An arginine on a strand of elongation factor P, the target here, sits where a nanobody's first and second binding loops meet. Around it lie threonines, a hydrophobic patch and more basic side chains.

The target sequence is: MTHKTALLAACGLALFGAQAAHADDARDRIGTLPQGRYECGLPGDATGRAWVVDPAYNFTISSASRYISAEGKGTYLMTGRDVIFTRGPMKNMRMRRHASGLLQQVNAEGELGRLRCHRVGD

The starting nanobody is: QVQLQESGGGLVQAGGSLRLSCVASGRILRLDRNVWFRQAPGKERKFVAAIVDDDTFYAESVKGRFTISRDNAKNTVHLQMNSLKPEDTAVYYCHSYNLESDSEYWGKGTQVTVSS

A model of the two together, with the target as the first chain:
Amino acid sequence: MTHKTALLAACGLALFGAQAAHADDARDRIGTLPQGRYECGLPGDATGRAWVVDPAYNFTISSASRYISAEGKGTYLMTGRDVIFTRGPMKNMRMRRHASGLLQQVNAEGELGRLRCHRVGD
Amino acid sequence: QVQLQESGGGLVQAGGSLRLSCVASGRILRLDRNVWFRQAPGKERKFVAAIVDDDTFYAESVKGRFTISRDNAKNTVHLQMNSLKPEDTAVYYCHSYNLESDSEYWGKGTQVTVSS
Repeated sequence: MTHKTALLAACGLALFGAQAAHADDARDRIGTLPQGRYECGLPGDATGRAWVVDPAYNFTISSASRYISAEGKGTYLMTGRDVIFTRGPMKNMRMRRHASGLLQQVNAEGELGRLRCHRVGD
Repeated sequence: QVQLQESGGGLVQAGGSLRLSCVASGRILRLDRNVWFRQAPGKERKFVAAIVDDDTFYAESVKGRFTISRDNAKNTVHLQMNSLKPEDTAVYYCHSYNLESDSEYWGKGTQVTVSS
């Protein structure tokens, strides 16, 4: 096959490059969390190598603005890498989304906390 | 059908102030989460400020200069913009989200131009 355009279309240059370019330079950009169920946990030992799931913090992202937890539904706001739960049972929780997709709690002093959440299903 | 209408934009010198308003038309609209965005020509739309209940949130670039507020009796959200800079030049859009209906609404935008 001799069509150069087919090669470029198959690679989809915008698929991943646009993602990387905008994540670092767009701290005020409005974003959305991937829809799905999120599980949260804490490091379980002194070295932080064991993972201890805490189901009380689990949530599902159901739309661009809405989350659902066992205690009810609410809203969230994502700007750049920062996630703020703005209404509902998780109100005032803050998280930082890392490049891997891992969410890490940000405490009241603005420091990264021990609670980590990740998406666990489709 | 609910519509949002921005007003209060215009031309102002650097260091000046403007007050934007966002009024919802329609009797069903609740102001559960309200957000101001802005978009400069050729640029992505960017977050400016949000208000949810009594909580306010600001982009770092506007903290200390802009204040978002809400008048529930008038179904209106305001953005007070002080110490304006040329880089604040953009079309400003308001956005409202209703949690119960899972519905979002956008205004048509209002131009803000800050001259040096």

Numbering runs sequentially along each chain, not by an antibody scheme. All structures and outcomes here are predictions, untested by experiment.

That arginine is the target's R87, initially salt-bridged to the binder's D32 and D53. Each candidate adds a binder mutation to the incumbent, the best design so far.

The binder's L31, in CDR1, has no stable contact with the target. Is L31N a gain-of-affinity mutation? Yes, predicted affinity improves, and this candidate becomes the incumbent. N31 makes a backbone hydrogen bond to the target's R87, which loses its salt bridge with binder D32 but also its closeness to the like-charged binder R30. The loop may settle more comfortably against the arginine.

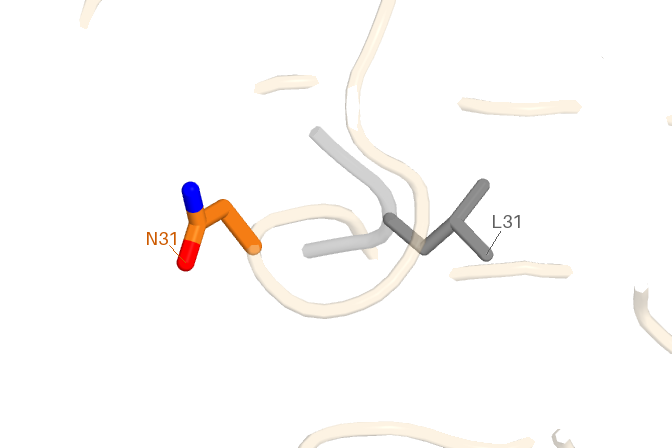
L31N is shown with the old side chain gray and the new one orange; target residues, blue in other close-ups, are too distant to appear. Dashes in these pictures mark polar contacts in a single prediction; only those that persist from model to model count as bonds in the text.

In CDR2, F57 rests on the target's I84 and T86. Tighter or looser binding after F57V? Much looser, by prediction, and no reliable bound arrangement emerges. Valine is hydrophobic too, but probably too short to cover what the ring covers.

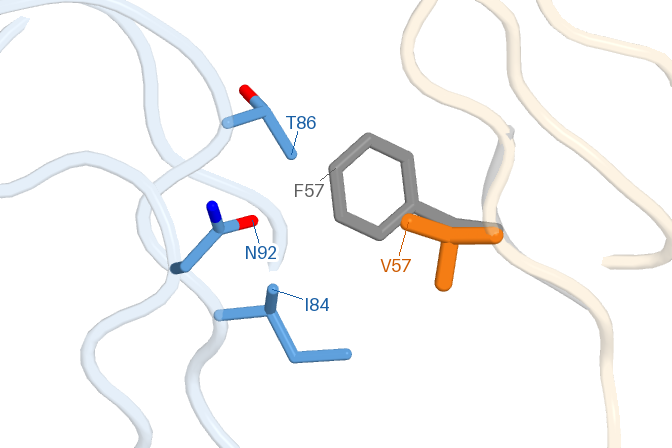
F57V is overlaid on the earlier pose, beside target I84, T86 and N92.

A59, also in CDR2, just grazes the target's D28. Does A59Y reduce the binder's affinity? Yes, predicted affinity falls sharply. The tyrosine finds no lasting partner and the binder shifts. Its E100 gains a backbone hydrogen bond to target R66, but its N31, R45 and S61 lose contact with target R87, I30 and D28, respectively. The ring may simply lack room.

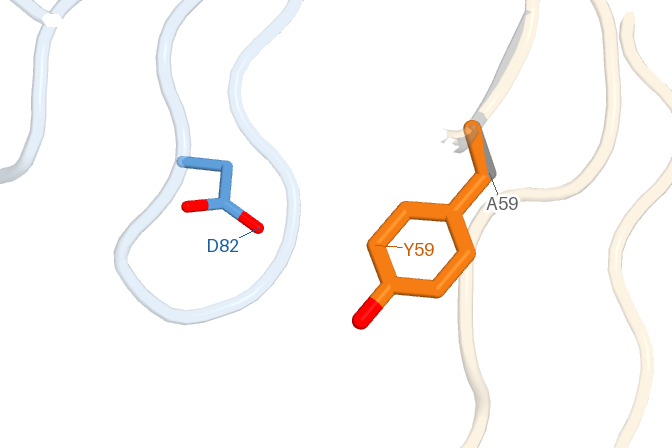
A59Y is shown in the new pose, with target D82.

Is A59I, an aliphatic replacement for that alanine beside target D28, a gain-of-affinity mutation? No, computed affinity drops steeply, and the binder cannot be placed with confidence. Together with tyrosine, this suggests that position 59 needs to stay small.

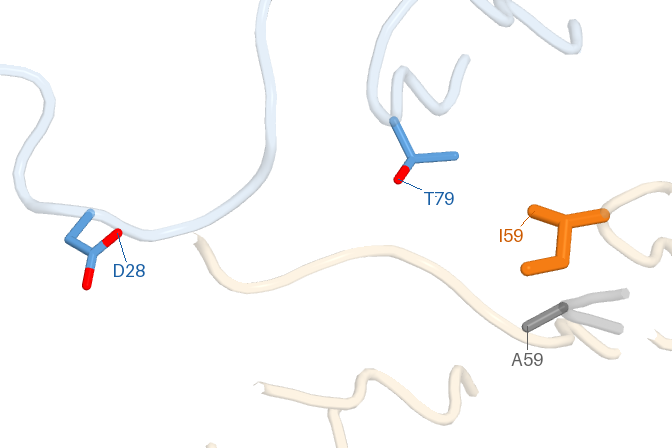
A59I is shown with target D28 and T79.

In CDR3, Y97 lies against the target's S65 and T75. Tighter or looser after Y97P? Far looser in the model, with no dependable pose. Proline removes the aromatic surface and constrains the backbone, and either could be responsible.

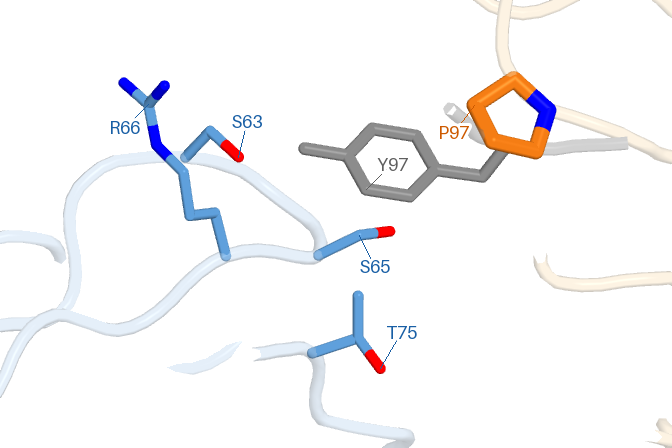
Y97P is overlaid on the earlier pose, with target S63, S65, R66 and T75.

D102, in CDR3, hydrogen-bonds to the target's S63 and lies against R66 in a salt bridge. Does D102S reduce affinity? Yes, the predicted loss is large, and the binding geometry becomes uncertain. Serine can hydrogen-bond but carries no charge, so the ion pair probably matters.

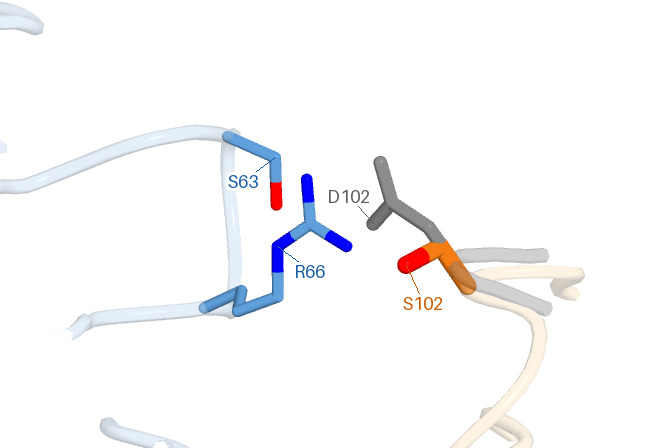
D102S is overlaid on the earlier pose, with target S63 and R66.

Does D102Y, which offers a ring to the same target S63 and R66, bring a gain in affinity? No, modelled affinity is far lower, and no convincing complex forms. Tyrosine can stack against arginine, but here that seems no substitute for a compact carboxylate.

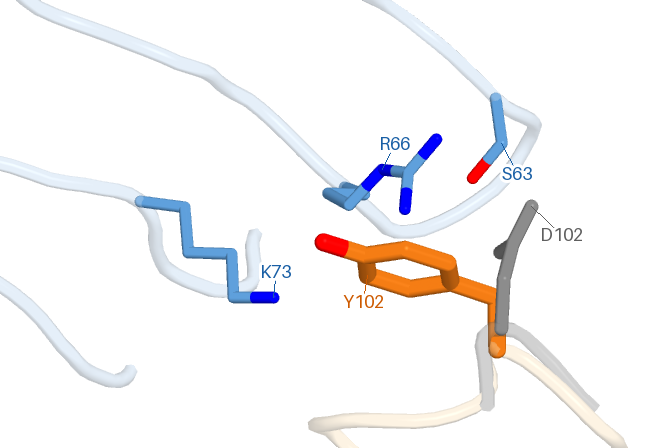
D102Y is overlaid on the earlier pose, with target S63, R66 and K73.

D55, in CDR2, forms a salt bridge with the target's K91. Tighter or looser after D55W? Looser, the prediction says. Tryptophan settles on target I84, T86 and N92, and the binder shifts, gaining packing against target L77, I30 and D28. Meanwhile the binder's N31 loses its hydrogen bond to target R87, and its R33 loses those to target S65 and Y76. The added packing apparently cannot repay the lost polar interactions.

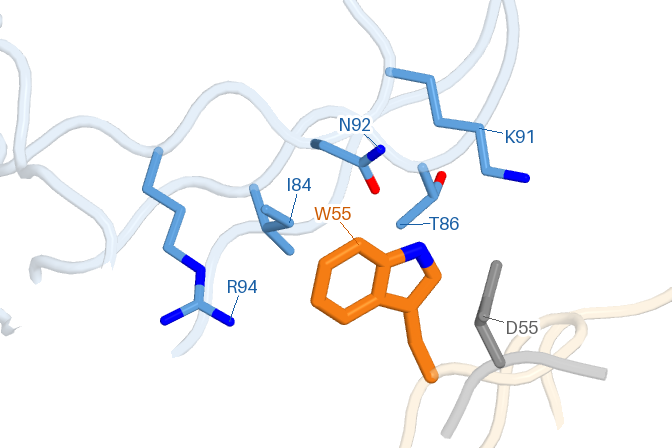
D55W is shown with target I84, T86, K91, N92 and R94.

L99, in CDR3, nestles against the target's R66, K73, G74 and T75. Does L99D reduce affinity? Yes, computed affinity declines. The binder shifts, and the aspartate keeps only T75 from that group while forming a salt bridge with target R87. Arginine and lysine have long hydrocarbon stems, which may explain why leucine suits this basic neighbourhood better than an acid does.

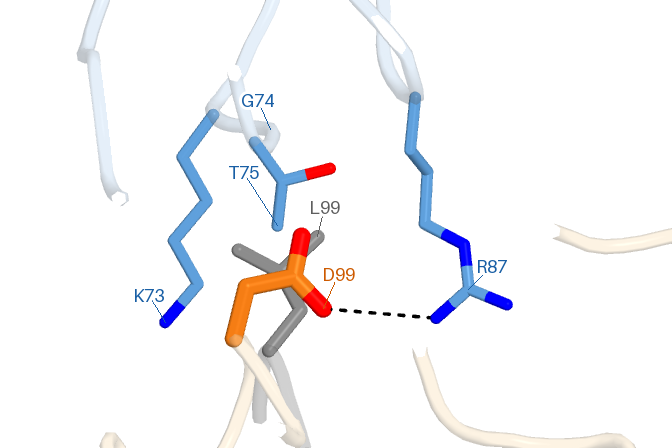
L99D is shown in the new pose, with target K73, G74, T75 and R87.

In CDR1, R33 hydrogen-bonds to the target's S65 and the backbone of Y76. Is R33Q a gain-of-affinity mutation? Yes, predicted affinity rises, and Q33 joins N31 in the incumbent. Glutamine keeps the backbone bond and trades S65 for target T75 and T86. Its amide both donates and accepts hydrogen bonds, which likely suits these hydroxyls, and shedding a positive charge near a basic surface may also help.

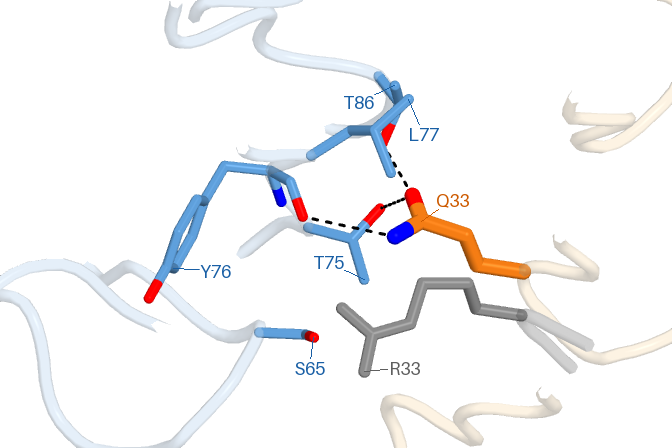
R33Q is shown with target S65, T75, Y76, L77 and T86.

In this incumbent, D102 still engages the target's S63 and R66. Tighter or looser after D102S in the new background? Looser, as modelled. Serine hydrogen-bonds to R66, but the salt bridge and the bond to S63 are gone. The binder shifts, adding packing on target I84 and K91 while CDR1 loses hydrogen bonds to target R87 and Y76. The acid may help hold the whole interface in register.

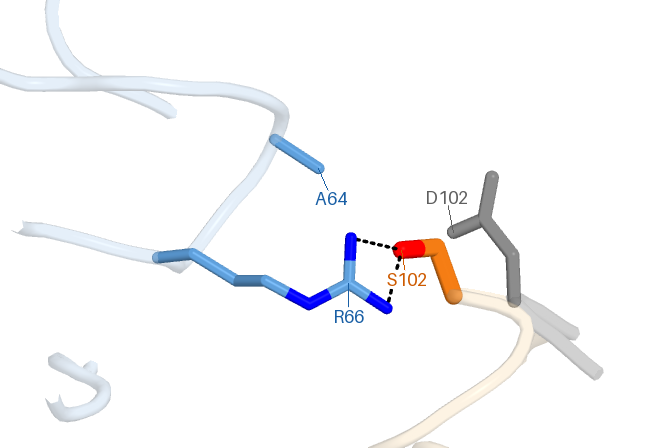
D102S is shown in the new pose, with target A64 and R66.

The binder's Q33 now hydrogen-bonds to target T75, T86 and the Y76 backbone. Does Q33V reduce affinity? Yes, by a wide predicted margin. The binder adopts a different pose, with valine against target L77. A short nonpolar side chain cannot make the amide's hydrogen bonds, which presumably help orient the binder.

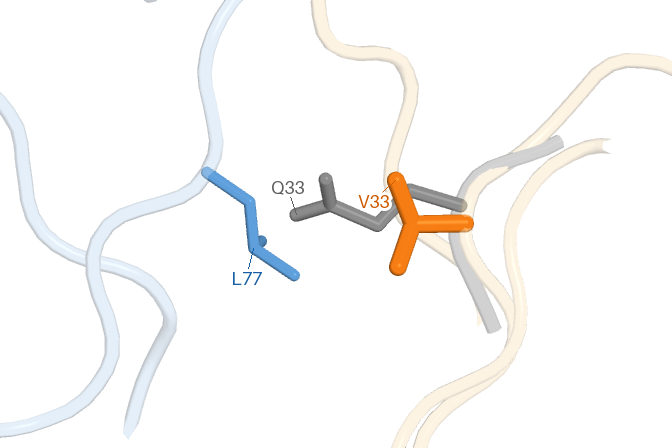
Q33V is shown in the new pose, with target L77.

Is Q33E, which keeps the shape of the glutamine facing target T75, Y76 and T86, a gain-of-affinity mutation? No, expected affinity is much lower, and no trustworthy pose results. Glutamate's charged side chain cannot donate a hydrogen bond as glutamine and arginine can, so the site may need a donor, or may resist burying an acid.

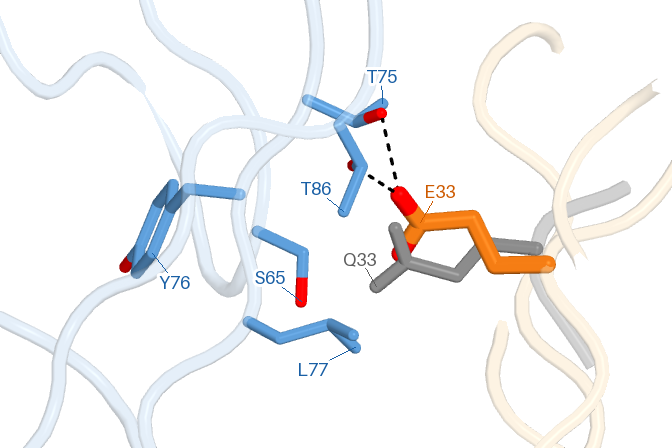
Q33E is shown with target S65, T75, Y76, L77 and T86.

E104, in CDR3, only brushes the target's A64. Tighter or looser after E104D? Tighter, by prediction, and the incumbent takes on D104. The shorter acid has no persistent target contact, and the binder's E44 stops leaning on target R29. These contacts do not explain the gain.

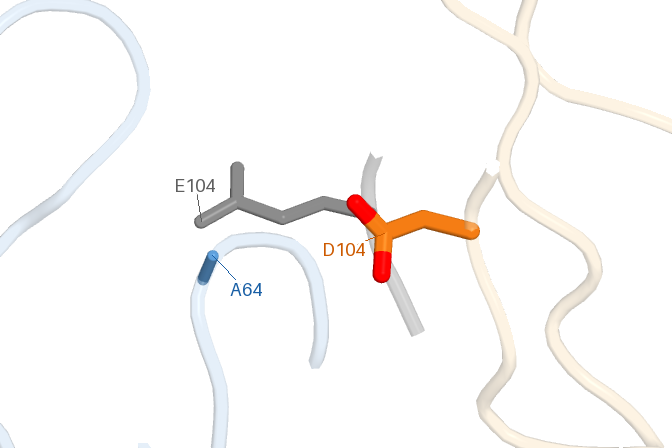
E104D is shown with target A64.

N98 lies in CDR3 without a regular partner on the target. Does N98S reduce affinity? No, computed affinity stays about the same, and the incumbent keeps N98. Serine does not engage the target either, so the interface probably has little way to tell them apart.

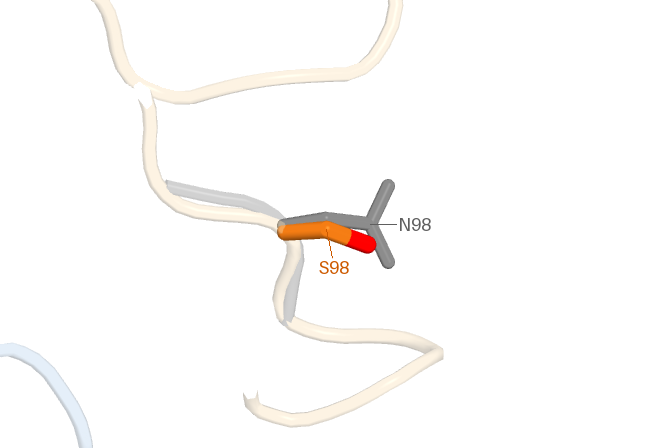
N98S is shown with no target residue near enough to draw.

Does Q33L, which puts leucine in place of the amide bonded to target T75, Y76 and T86, bring a gain in affinity? No, it lowers predicted affinity. Leucine merely skims those residues and target S65. Roughly matching glutamine's size seems insufficient without its hydrogen bonds.

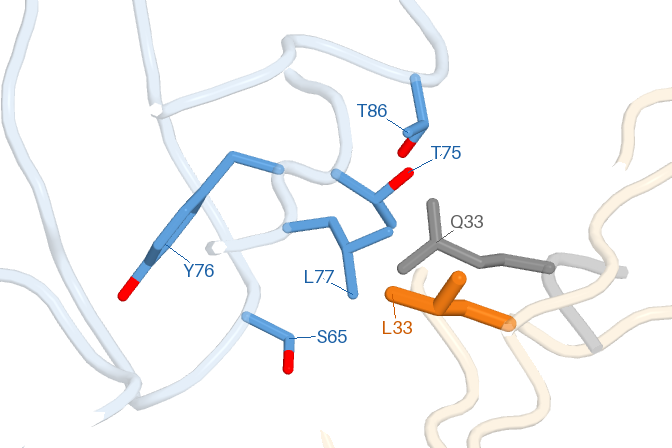
Q33L is shown with target S65, T75, Y76, L77 and T86.

D32, in CDR1, now makes only glancing contact with the target's R87. Tighter or looser after D32A? Much looser in the model. Alanine touches R87 just as lightly, and the binder's L99 loses contact with target K73. So small a change hardly explains the result; the aspartate may shape its loop or offset nearby positive charge.

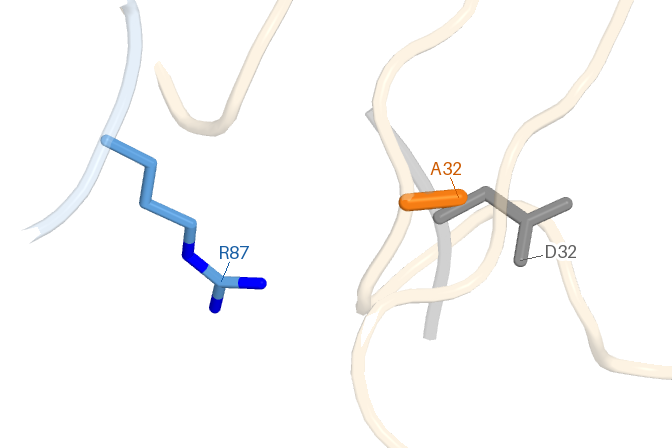
D32A is shown with target R87.

V52, in CDR2, presses against the target's T86 and R87. Does V52T reduce affinity? Yes, modelled affinity goes down. Threonine keeps both contacts, while the binder's A50 leaves target L77 and its K46 meets target D25. The shapes are nearly identical, so the cost may come from putting a hydroxyl where a methyl group was sheltered.

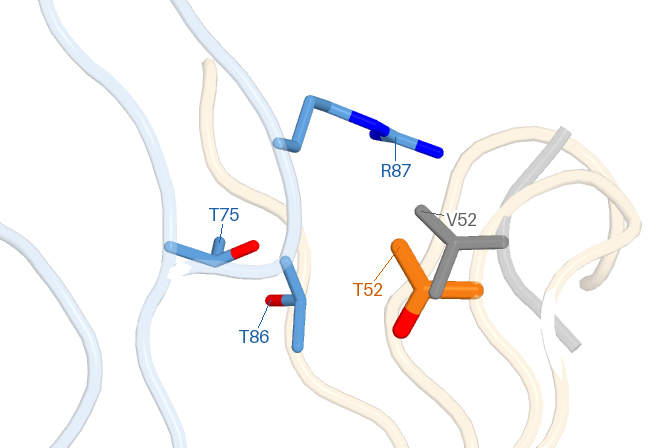
V52T is shown with target T75, T86 and R87.

Is Q33M, a flexible replacement for the glutamine bonded to target T75, Y76 and T86, a gain-of-affinity mutation? No, predicted affinity falls greatly. Methionine lies against target T75 and L77, the pose shifts, and the binder's A50 loses L77. As with valine and leucine, nonpolar contact appears unable to replace the hydrogen bonds.

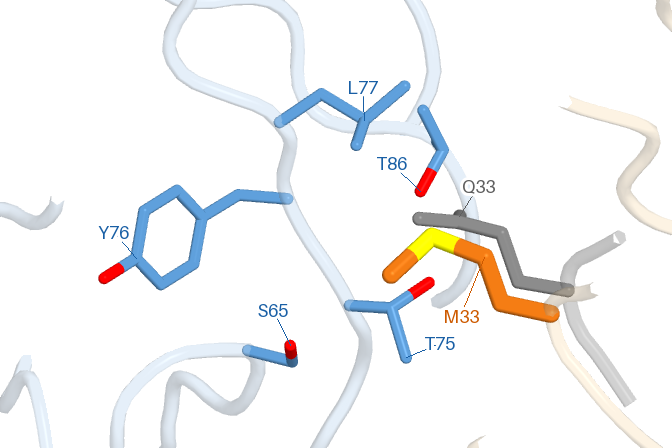
Q33M is shown with target S65, T75, Y76, L77 and T86.

The best design overall carries L31N, R33Q and E104D. It is predicted to bind far better than the starting nanobody, through a confidently modelled interface.

Its sequence is: QVQLQESGGGLVQAGGSLRLSCVASGRILRNDQNVWFRQAPGKERKFVAAIVDDDTFYAESVKGRFTISRDNAKNTVHLQMNSLKPEDTAVYYCHSYNLESDSDYWGKGTQVTVSS

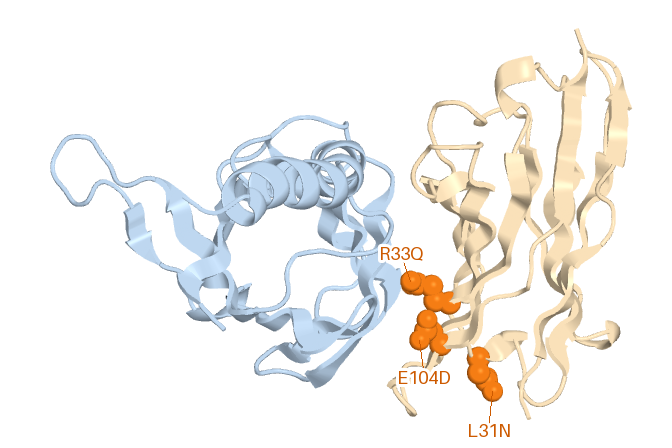
The final complex is shown with the target pale blue, the binder pale orange, and the side chains changed by L31N, R33Q and E104D as orange spheres.

What, then, does this target want from a binder? The predictions favor a neutral amide at binder position 33, hydrogen-bonded to target T75, T86 and the Y76 backbone, and asparagine at 31, with its backbone bond to target R87. They favor acids facing the basic residues: binder D102 with target R66, D55 with K91 and, though it is never varied here, D53 with R87.

Packing comes from the binder's aromatic F57 over target L77, I84 and T86, its Y97 over S65 and T75, and its nonpolar V52 and L99. The binder's F37, F47 and A50 add contacts whose importance is not probed. Aspartate is preferred at binder positions 32 and 104 despite little direct contact.

On the binder, the predictions argue against bulk at 59, a nonpolar or acidic residue at 33, losing the rings at 57 and 97, adding polarity at 52 or 99, and giving up the acids at 32, 55 and 102, even in exchange for more packing.